Student: The target is 7,8-dihydroneopterin aldolase, a folate biosynthesis enzyme. Where does the nanobody sit on it?

Tutor: On helices and adjoining loops, where hydrophobic side chains mix with charged ones. All structures and binding changes here are computed predictions, not measurements.

Student: The target sequence is: MTANDAIHVRGLRLWAHVGVLEQERRDGQWFSLDISLWTDLSSAAAADDLAGSMDYSLAIRSLQALAREIRCLTIEHFSDRVLDRLEQLYGAVPMRLTLSKCAAPVPGFDGVVAVERARHGAP

The starting nanobody is: EVQLVESGGGLVQTGGSLRLSCTASGSIFRLNAMGWYRQVPGTQYELVAGIIGDKVKIYEDSVKGRFTISRDNAKNTLYLQMNSLKPEDTGMYYCAGIIKNGLRNSWGQGTQVTVSS

Structure prediction before any mutation:
Amino acid sequence: MTANDAIHVRGLRLWAHVGVLEQERRDGQWFSLDISLWTDLSSAAAADDLAGSMDYSLAIRSLQALAREIRCLTIEHFSDRVLDRLEQLYGAVPMRLTLSKCAAPVPGFDGVVAVERARHGAP
Amino acid sequence: EVQLVESGGGLVQTGGSLRLSCTASGSIFRLNAMGWYRQVPGTQYELVAGIIGDKVKIYEDSVKGRFTISRDNAKNTLYLQMNSLKPEDTGMYYCAGIIKNGLRNSWGQGTQVTVSS
């Protein structure tokens, strides 16, 4: 049975030293992370039971720690380390993330540069 | 489902130490990640310390350097060593885990820690 329900963590701000430019790796910058995990939520919804709920606090704190420690050139690599951590936490559930570089150092550009990644058959 | 039982709480003076234990009814390896949470009645649960696998350890800022989380897979037990205890560490401490291939969190019954002035 394909899970139709999802849990979303949106707007997780991460300060990380990631980028092709040396200044990005030296100074750091803000990233934004959106995560989706697909699982059947019907039992948790029916039971109103904390034991069946998502433990997002550990996930958020561990991703914040990952961001503080990581040093790499590309947001693709950074996103892969985030996916690895999510698998370590939650196992091989369908998952999707968007990792955004909030203020890419490109003259005249005030938009967002992001990668979207998925594992384990996420829709 | 893995059932978790917390123990090791008690009354201790400021500056003292306690070691909390969390014993699993099934194999603790079924839990991808585990953590200790605390609650003062009427407040939200606060993550005190977490362990992902055997190696990645996360601590709440106010307990860094004083608390140590560890797991003994042979004994199916998660530990929290609490040193240099302060009155603000008083609360009900719960052990929780994430079941492999799922998002569900297993919750213990809790063990009370009371730190007197």
């Amino acid at each position: 049975m394909t899970a139709n329900d999802a849990i979303h963590v949106r707007g997780l701000r991460l300060w990380a030293h990631v980028g092709v430019l040396e200044q990005e790796r030296r100074d750091g910058q803000w990233f934004s992370l959106d995560i989706s995990l697909w699982t059947d939520l019907s039992s948790a919804a029916a039971a109103d039971d904390l034991a069946g709920s998502m433990d997002y606090s550990l996930a958020i704190r561990s991703l914040q720690a990952l961001a503080r420690e990581i040093r790499c050139l590309t947001i693709e690599h950074f996103s892969d380390r985030v996916l690895d951590r999510l698998e370590q936490l939650y196992g091989a559930v369908p998952m999707r993330l968007t990792l955004s570089k909030c203020a890419a150092p490109v003259p005249g550009f005030d938009g967002v540069v992001a990668v979207e990644r998925a594992r384990h058959g996420a829709p | 489902e893995v059932q978790l039982v917390e123990s090791g709480g008690g009354l201790v003076q400021t500056g003292g130490s306690l070691r909390l234990s969390c014993t699993a009814s099934g194999s603790i390896f079924r839990l991808n990640a585990m953590g200790w949470y605390r609650q003062v009645p009427g407040t939200q649960y606060e993550l005190v310390a977490g362990i992902i696998g055997d190696k990645v350890k996360i601590y709440e800022d106010s307990v860094k350097g004083r608390f140590t989380i560890s797991r003994d897979n042979a004994k199916n037990t998660l530990y929290l060593q609490m040193n240099s205890l302060k009155p603000e560490d008083t609360g009900m401490y719960y052990c929780a885990g994430i079941i492999k291939n799922g998002l569900r969190n297993s919750w213990g019954q809790g063990t009370q820690v009371t730190v007197s002035s």

I number each chain sequentially, without an antibody scheme, and every edit is to the binder. In round one, is the predicted effect of Tyr59 to Phe with Ile98 to Gln positive, negative, or null?

Tutor: Null, so the parent sequence stays. Binder position 59 bonds to target Arg61 through its backbone, which needs no hydroxyl. In CDR3, Gln98 trades hydrophobic contact with target Leu89 for a backbone hydrogen bond, perhaps an even exchange.

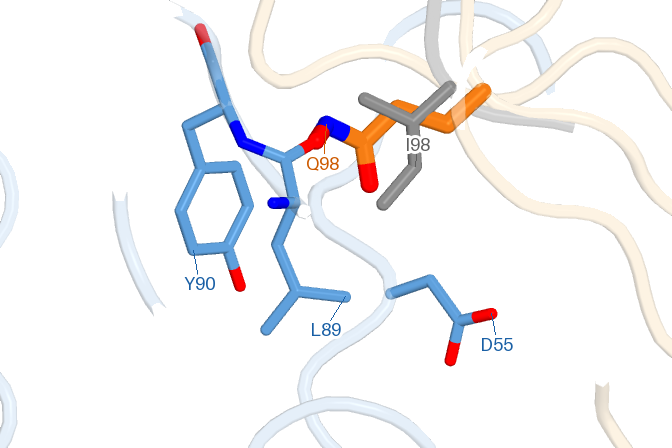
Ile98 to Gln near target Asp55, Leu89 and Tyr90, with the old side chain gray, the new orange and target residues blue. These views use one predicted model apiece and draw its polar contacts as dashes; the description keeps to bonds found in a majority of the models.

Student: Say what Gly102 to Ser with Leu103 to Lys does to the modelled interaction.

Tutor: Nothing notable; it holds, and neither edit is kept. Ser102 finds no steady partner. Lys103 leaves the leucine's patch of target Ile7, Leu37, Thr39 and Tyr90 for Asp40. New hydrogen bonds from binder Asn32 and Tyr37 may compensate.

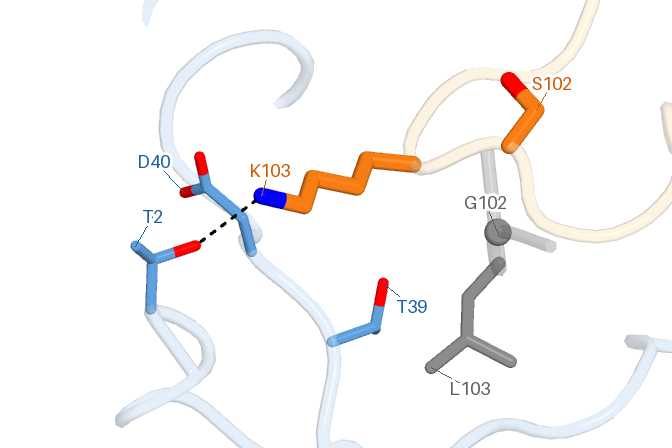
Leu103 to Lys and Gly102 to Ser near target Thr2, Thr39 and Asp40, with the old binder overlaid on the new pose.

Student: Good or bad for predicted binding: Val56 to Ile with Asn105 to Arg?

Tutor: Good, and both enter the parent sequence. In CDR2, Ile56 rests against target Arg85 as valine does. Where Asn105 only grazes the target, arginine forms a salt bridge with Asp55 and hydrogen bonds to Leu50, Gly52 and Ser53. Either edit could be responsible.

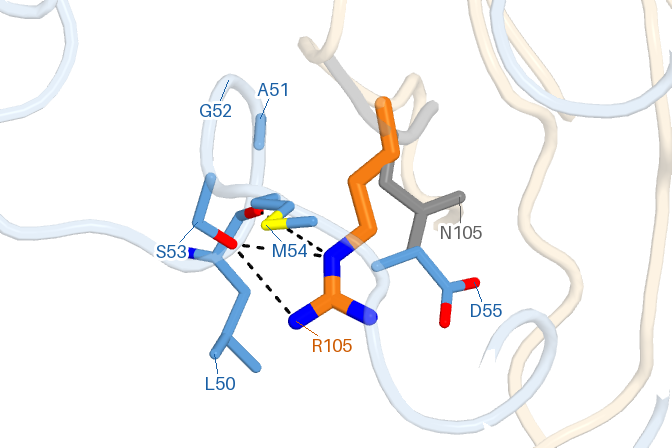
Asn105 to Arg beside target Leu50 through Asp55.

Student: Is the predicted effect of Gly102 to Thr positive, negative, or null?

Tutor: Positive, and it is carried forward. The glycine's backbone bond to target Tyr90 gives way to faint contact with Tyr90 and Val93, while binder Asn32 gains bonds to the backbone of target Glu87 and Gln88. The benefit may be indirect, through loop shape.

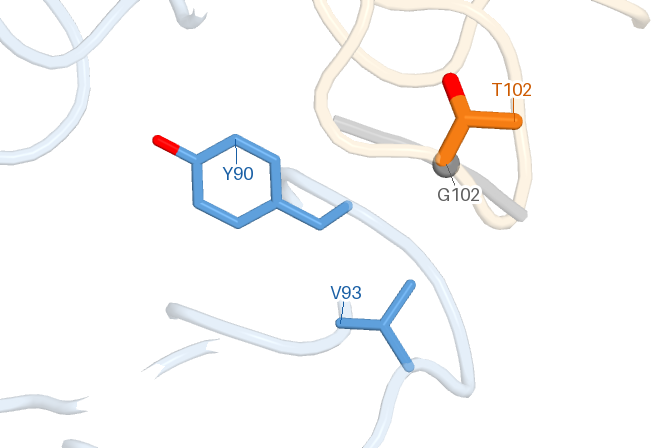
Gly102 to Thr near target Tyr90 and Val93.

Student: Say what Ile52 to Val with Leu103 to Gln does to the modelled interaction.

Tutor: It loosens it greatly, so both are dropped. Val52 in CDR2 still meets target Gln88 and Leu89, with one carbon fewer. Gln103 hydrogen-bonds to target Thr39 and Tyr90 but loses Ile7 and Leu37. Thinner packing or a partly buried amide could be the cost.

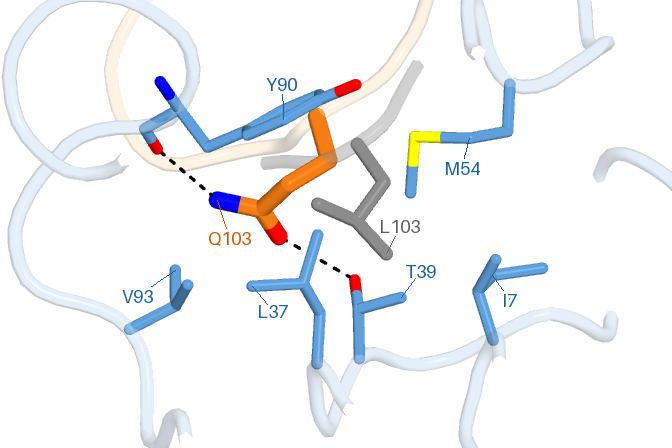
Leu103 to Gln among target Ile7, Leu37, Thr39, Met54, Tyr90 and Val93.

Student: Good or bad for predicted binding: Met34 to Leu with Ile56 to Arg?

Tutor: Very bad; the parent sequence stands. Position 34 in CDR1 has little target contact either way. Arg56 leaves target Arg85 for salt bridges with Asp84 and Glu87, but approaches the like-charged Arg119. The pose shifts and binder Asn32 loses its contacts, which may outweigh the new bridges.

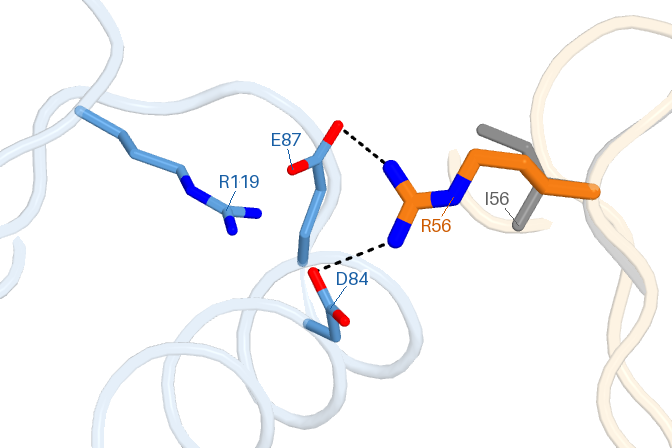
Ile56 to Arg near target Asp84, Glu87 and Arg119, with the old binder overlaid on the new pose.

Student: Is the predicted effect of Ile98 to Thr with Leu103 to Pro positive, negative, or null?

Tutor: Negative, so neither stays. Thr98 keeps target Tyr90 but loses Asp55 and Leu89. Pro103 retains the leucine's partners except Met54. Reduced coverage of Leu89 or a constrained backbone might be to blame.

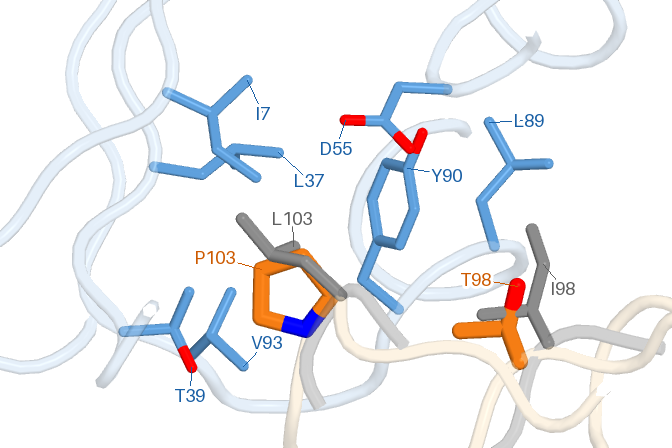
Leu103 to Pro and Ile98 to Thr near target Ile7, Leu37, Thr39, Leu89 and Tyr90.

Student: Say what Leu103 to Gly alone does to the modelled interaction.

Tutor: Nothing notable, and leucine stays. Glycine gives up the hydrophobic packing, while binder Thr102 and Arg105 gain backbone bonds to target Thr39 and Ser53. The loop apparently compensates, so a well-packed side chain need not be essential.

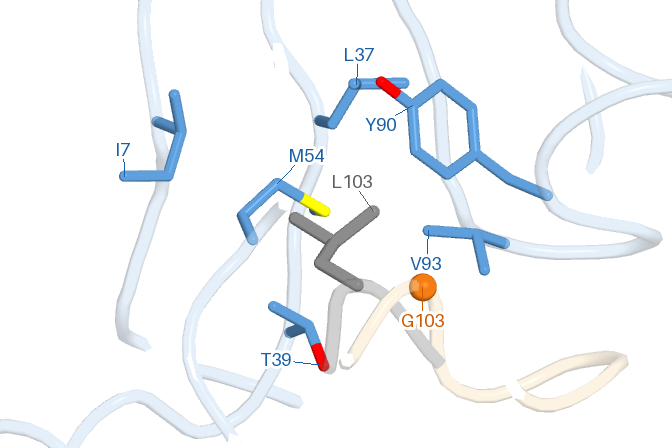
Leu103 to Gly near target Ile7, Leu37, Thr39, Met54, Tyr90 and Val93.

Student: Good or bad for predicted binding: Ile52 to Asn with Arg104 to Gln?

Tutor: Very bad, and both are discarded. Polar Asn52 keeps target Leu89 but loses Gln88. Gln104 settles against target Gly52, which the arginine only brushes. Both rounds replacing Ile52 fall sharply, suggesting its hydrophobic bulk matters, though each includes another edit.

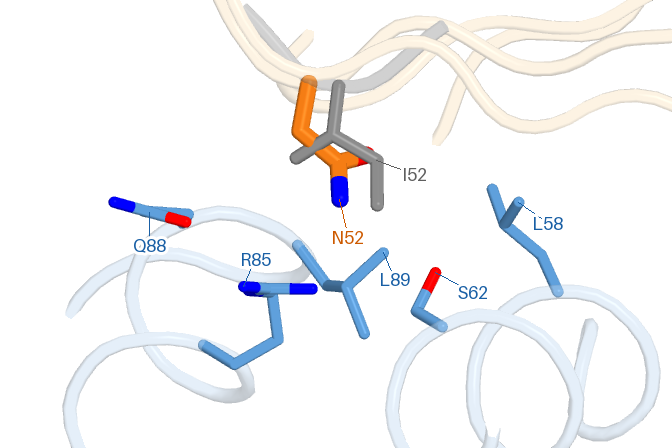
Ile52 to Asn among target Leu58, Ser62, Arg85, Gln88 and Leu89.

Student: Is the predicted effect of Leu103 to Ile with Arg105 to Leu positive, negative, or null?

Tutor: Null, leaving the parent sequence unchanged. Ile103 covers the same patch as leucine. Leu105 loses the salt bridge but still lies against target Asp55 and makes backbone bonds to Gly52 and Ser53. The charge seems dispensable.

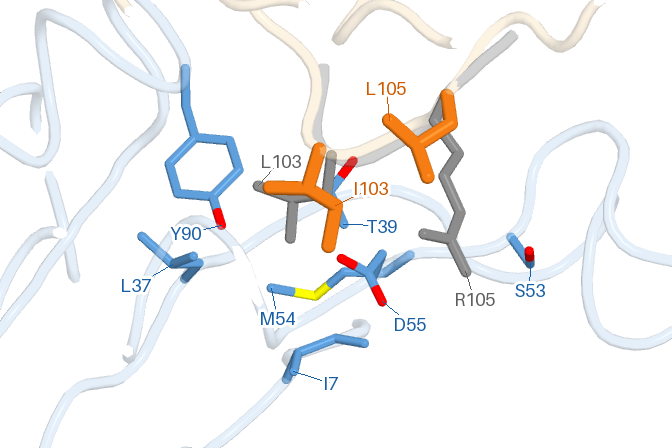
Leu103 to Ile and Arg105 to Leu near target Leu37, Met54, Asp55 and Tyr90.

Student: Say what Tyr59 to Leu with Arg105 to Tyr does to the modelled interaction.

Tutor: It holds, and neither is adopted. Framework-adjacent position 59 only skims target Arg61 with either side chain. Tyr105 replaces arginine's bonds with packing against target Met54 and Asp55 and a bond to the Asp55 backbone, apparently a fair substitute.

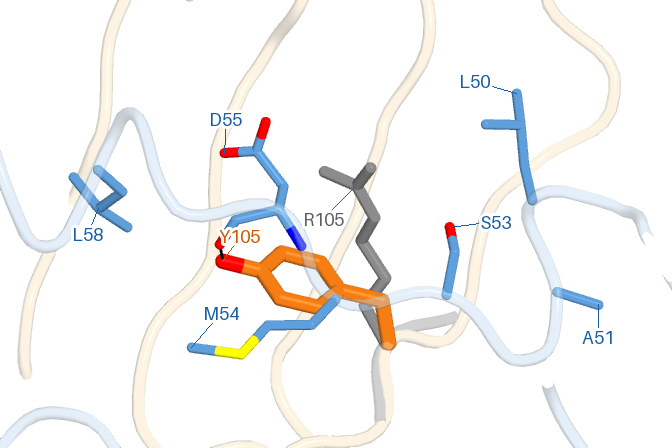
Arg105 to Tyr near target Leu50, Ser53, Met54 and Asp55.

Student: Good or bad for predicted binding: Ala33 to Asn?

Tutor: Bad, so alanine remains in CDR1. Asparagine keeps contact with target Leu89, bonds to its backbone and reaches Leu58. But binder Asn32 loses target Glu87 and Leu89. A larger polar group between two leucines probably fits poorly.

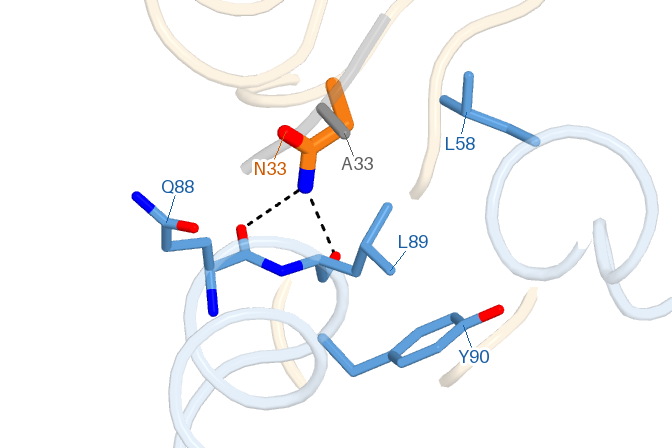
Ala33 to Asn near target Leu58, Gln88, Leu89 and Tyr90.

Student: Is the predicted effect of Lys100 to Pro with Arg105 to Ser positive, negative, or null?

Tutor: Positive, and both join the parent sequence. Pro100, like lysine, hardly reaches target Tyr90, and Ser105 gives up the salt bridge. Meanwhile binder Thr102 bonds to target Thr39, Leu103 reaches target Val93, and Trp107 bonds to the target's Leu50 backbone. Proline may stiffen CDR3, or serine may let it settle.

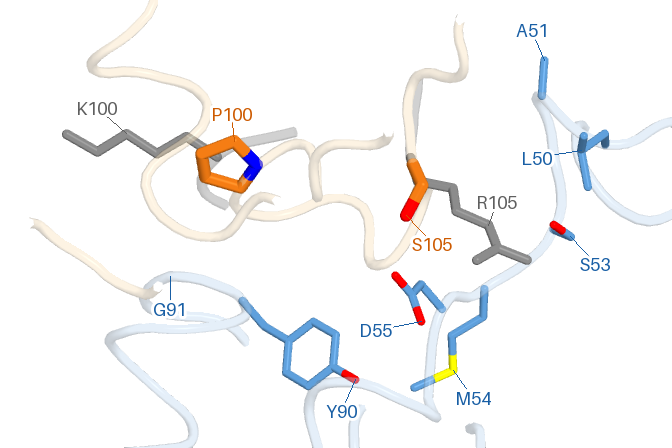
Arg105 to Ser and Lys100 to Pro near target Leu50, Ser53, Asp55 and Tyr90.

Student: Say what Pro100 to Ser with Arg104 to Pro does to the modelled interaction.

Tutor: It loosens it greatly, so neither is kept. Ser100 remains peripheral, and position 104 moves from target Ser43 to Ala44. Binder Tyr37 loses its hydrogen bond to target Asp55, and Ala33 loses target Leu89. Relocating the proline may distort the loop.

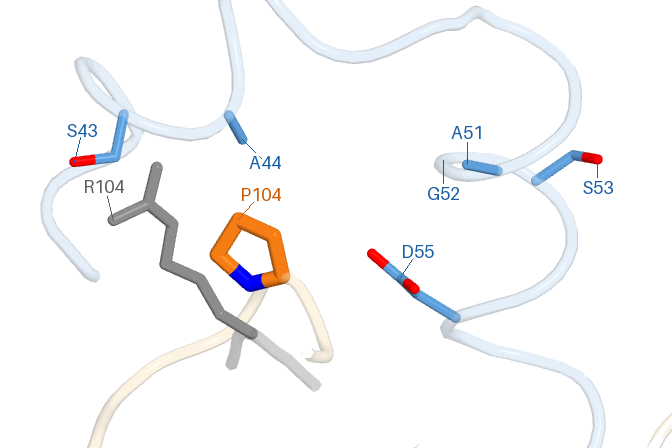
Arg104 to Pro near target Ser43, Ala44 and Ala51 through Ser53.

Student: Good or bad for predicted binding: Ile98 to Val with Ser105 to Asn?

Tutor: Neither good nor bad, and the parent sequence stays. Val98 keeps target Tyr90 but loses Leu89. Asn105 gains a hydrogen bond to target Asp55, while binder Thr102 and Trp107 lose theirs. These changes may cancel.

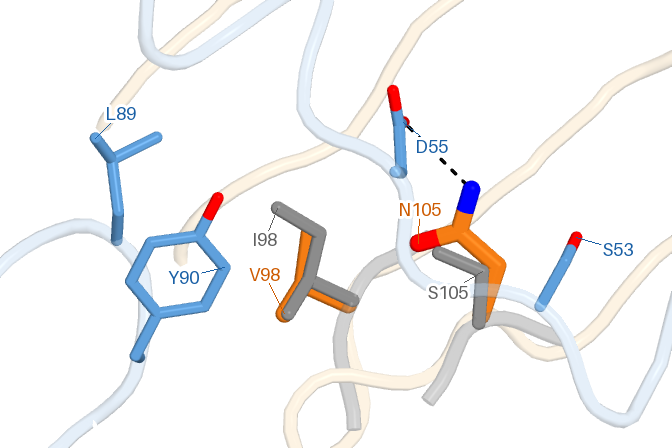
Ile98 to Val and Ser105 to Asn near target Ser53, Asp55, Leu89 and Tyr90.

Student: Is the predicted effect of Ile56 to Gln with Ile98 to Ala positive, negative, or null?

Tutor: Negative, so both are dropped. Gln56 stays against target Arg85 and adds a hydrogen bond. Ala98 loses target Tyr90 and only grazes Leu89. Lost packing is a plausible cause, though the edits can't be separated.

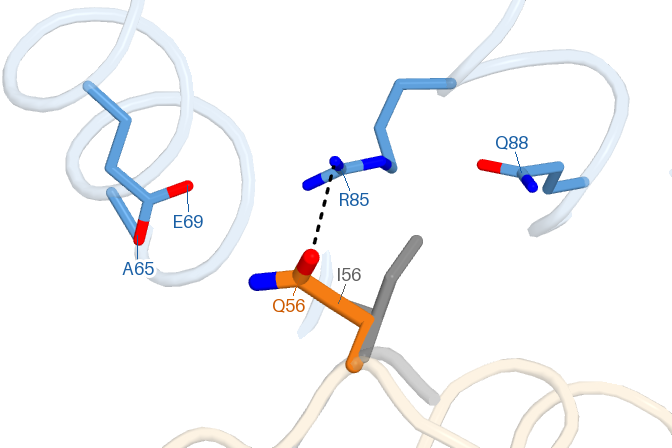
Ile56 to Gln near target Ala65, Glu69, Arg85 and Gln88.

Student: Which design is best overall?

Tutor: The one with Ile56, Pro100, Thr102 and Ser105, predicted to bind far better than the start, with a confidently modelled interface: EVQLVESGGGLVQTGGSLRLSCTASGSIFRLNAMGWYRQVPGTQYELVAGIIGDKIKIYEDSVKGRFTISRDNAKNTLYLQMNSLKPEDTGMYYCAGIIPNTLRSSWGQGTQVTVSS

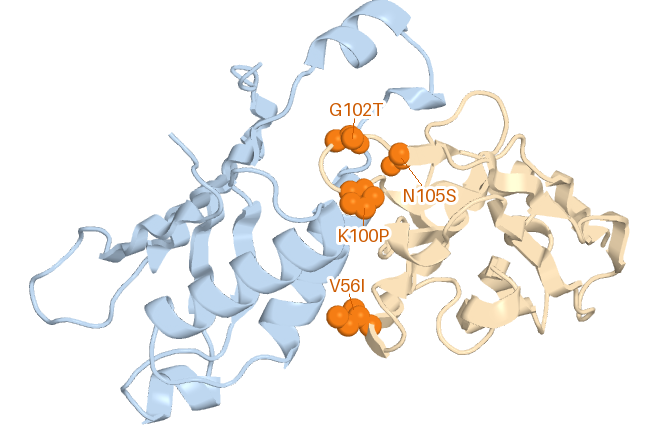
The final complex, with the target pale blue, the binder pale orange and side chains differing from the start as orange spheres.

Student: What does this target want from a binder?

Tutor: The predictions favor nonpolar cover for target Leu89 and Tyr90: a small Ala33, a full-sized Ile52, and enough side chain at 98 to reach Tyr90. Binder Ile56 suits target Arg85. Unedited contacts also carry the modelled interface: binder Tyr37 with target Asp55, Tyr45 and Trp107 with Leu50, and Leu47 and Ile58 with Leu58 and Arg61.

In CDR3, they favor Thr102, and Pro100 paired with Ser105, although positions 103 and 105 tolerate varied side chains. They disfavor Asn33 and, with less certainty because the edits come in pairs, shrinking Ile52, placing arginine at 56, or replacing Arg104. An added hydrogen bond or salt bridge alone is no assurance of better predicted binding.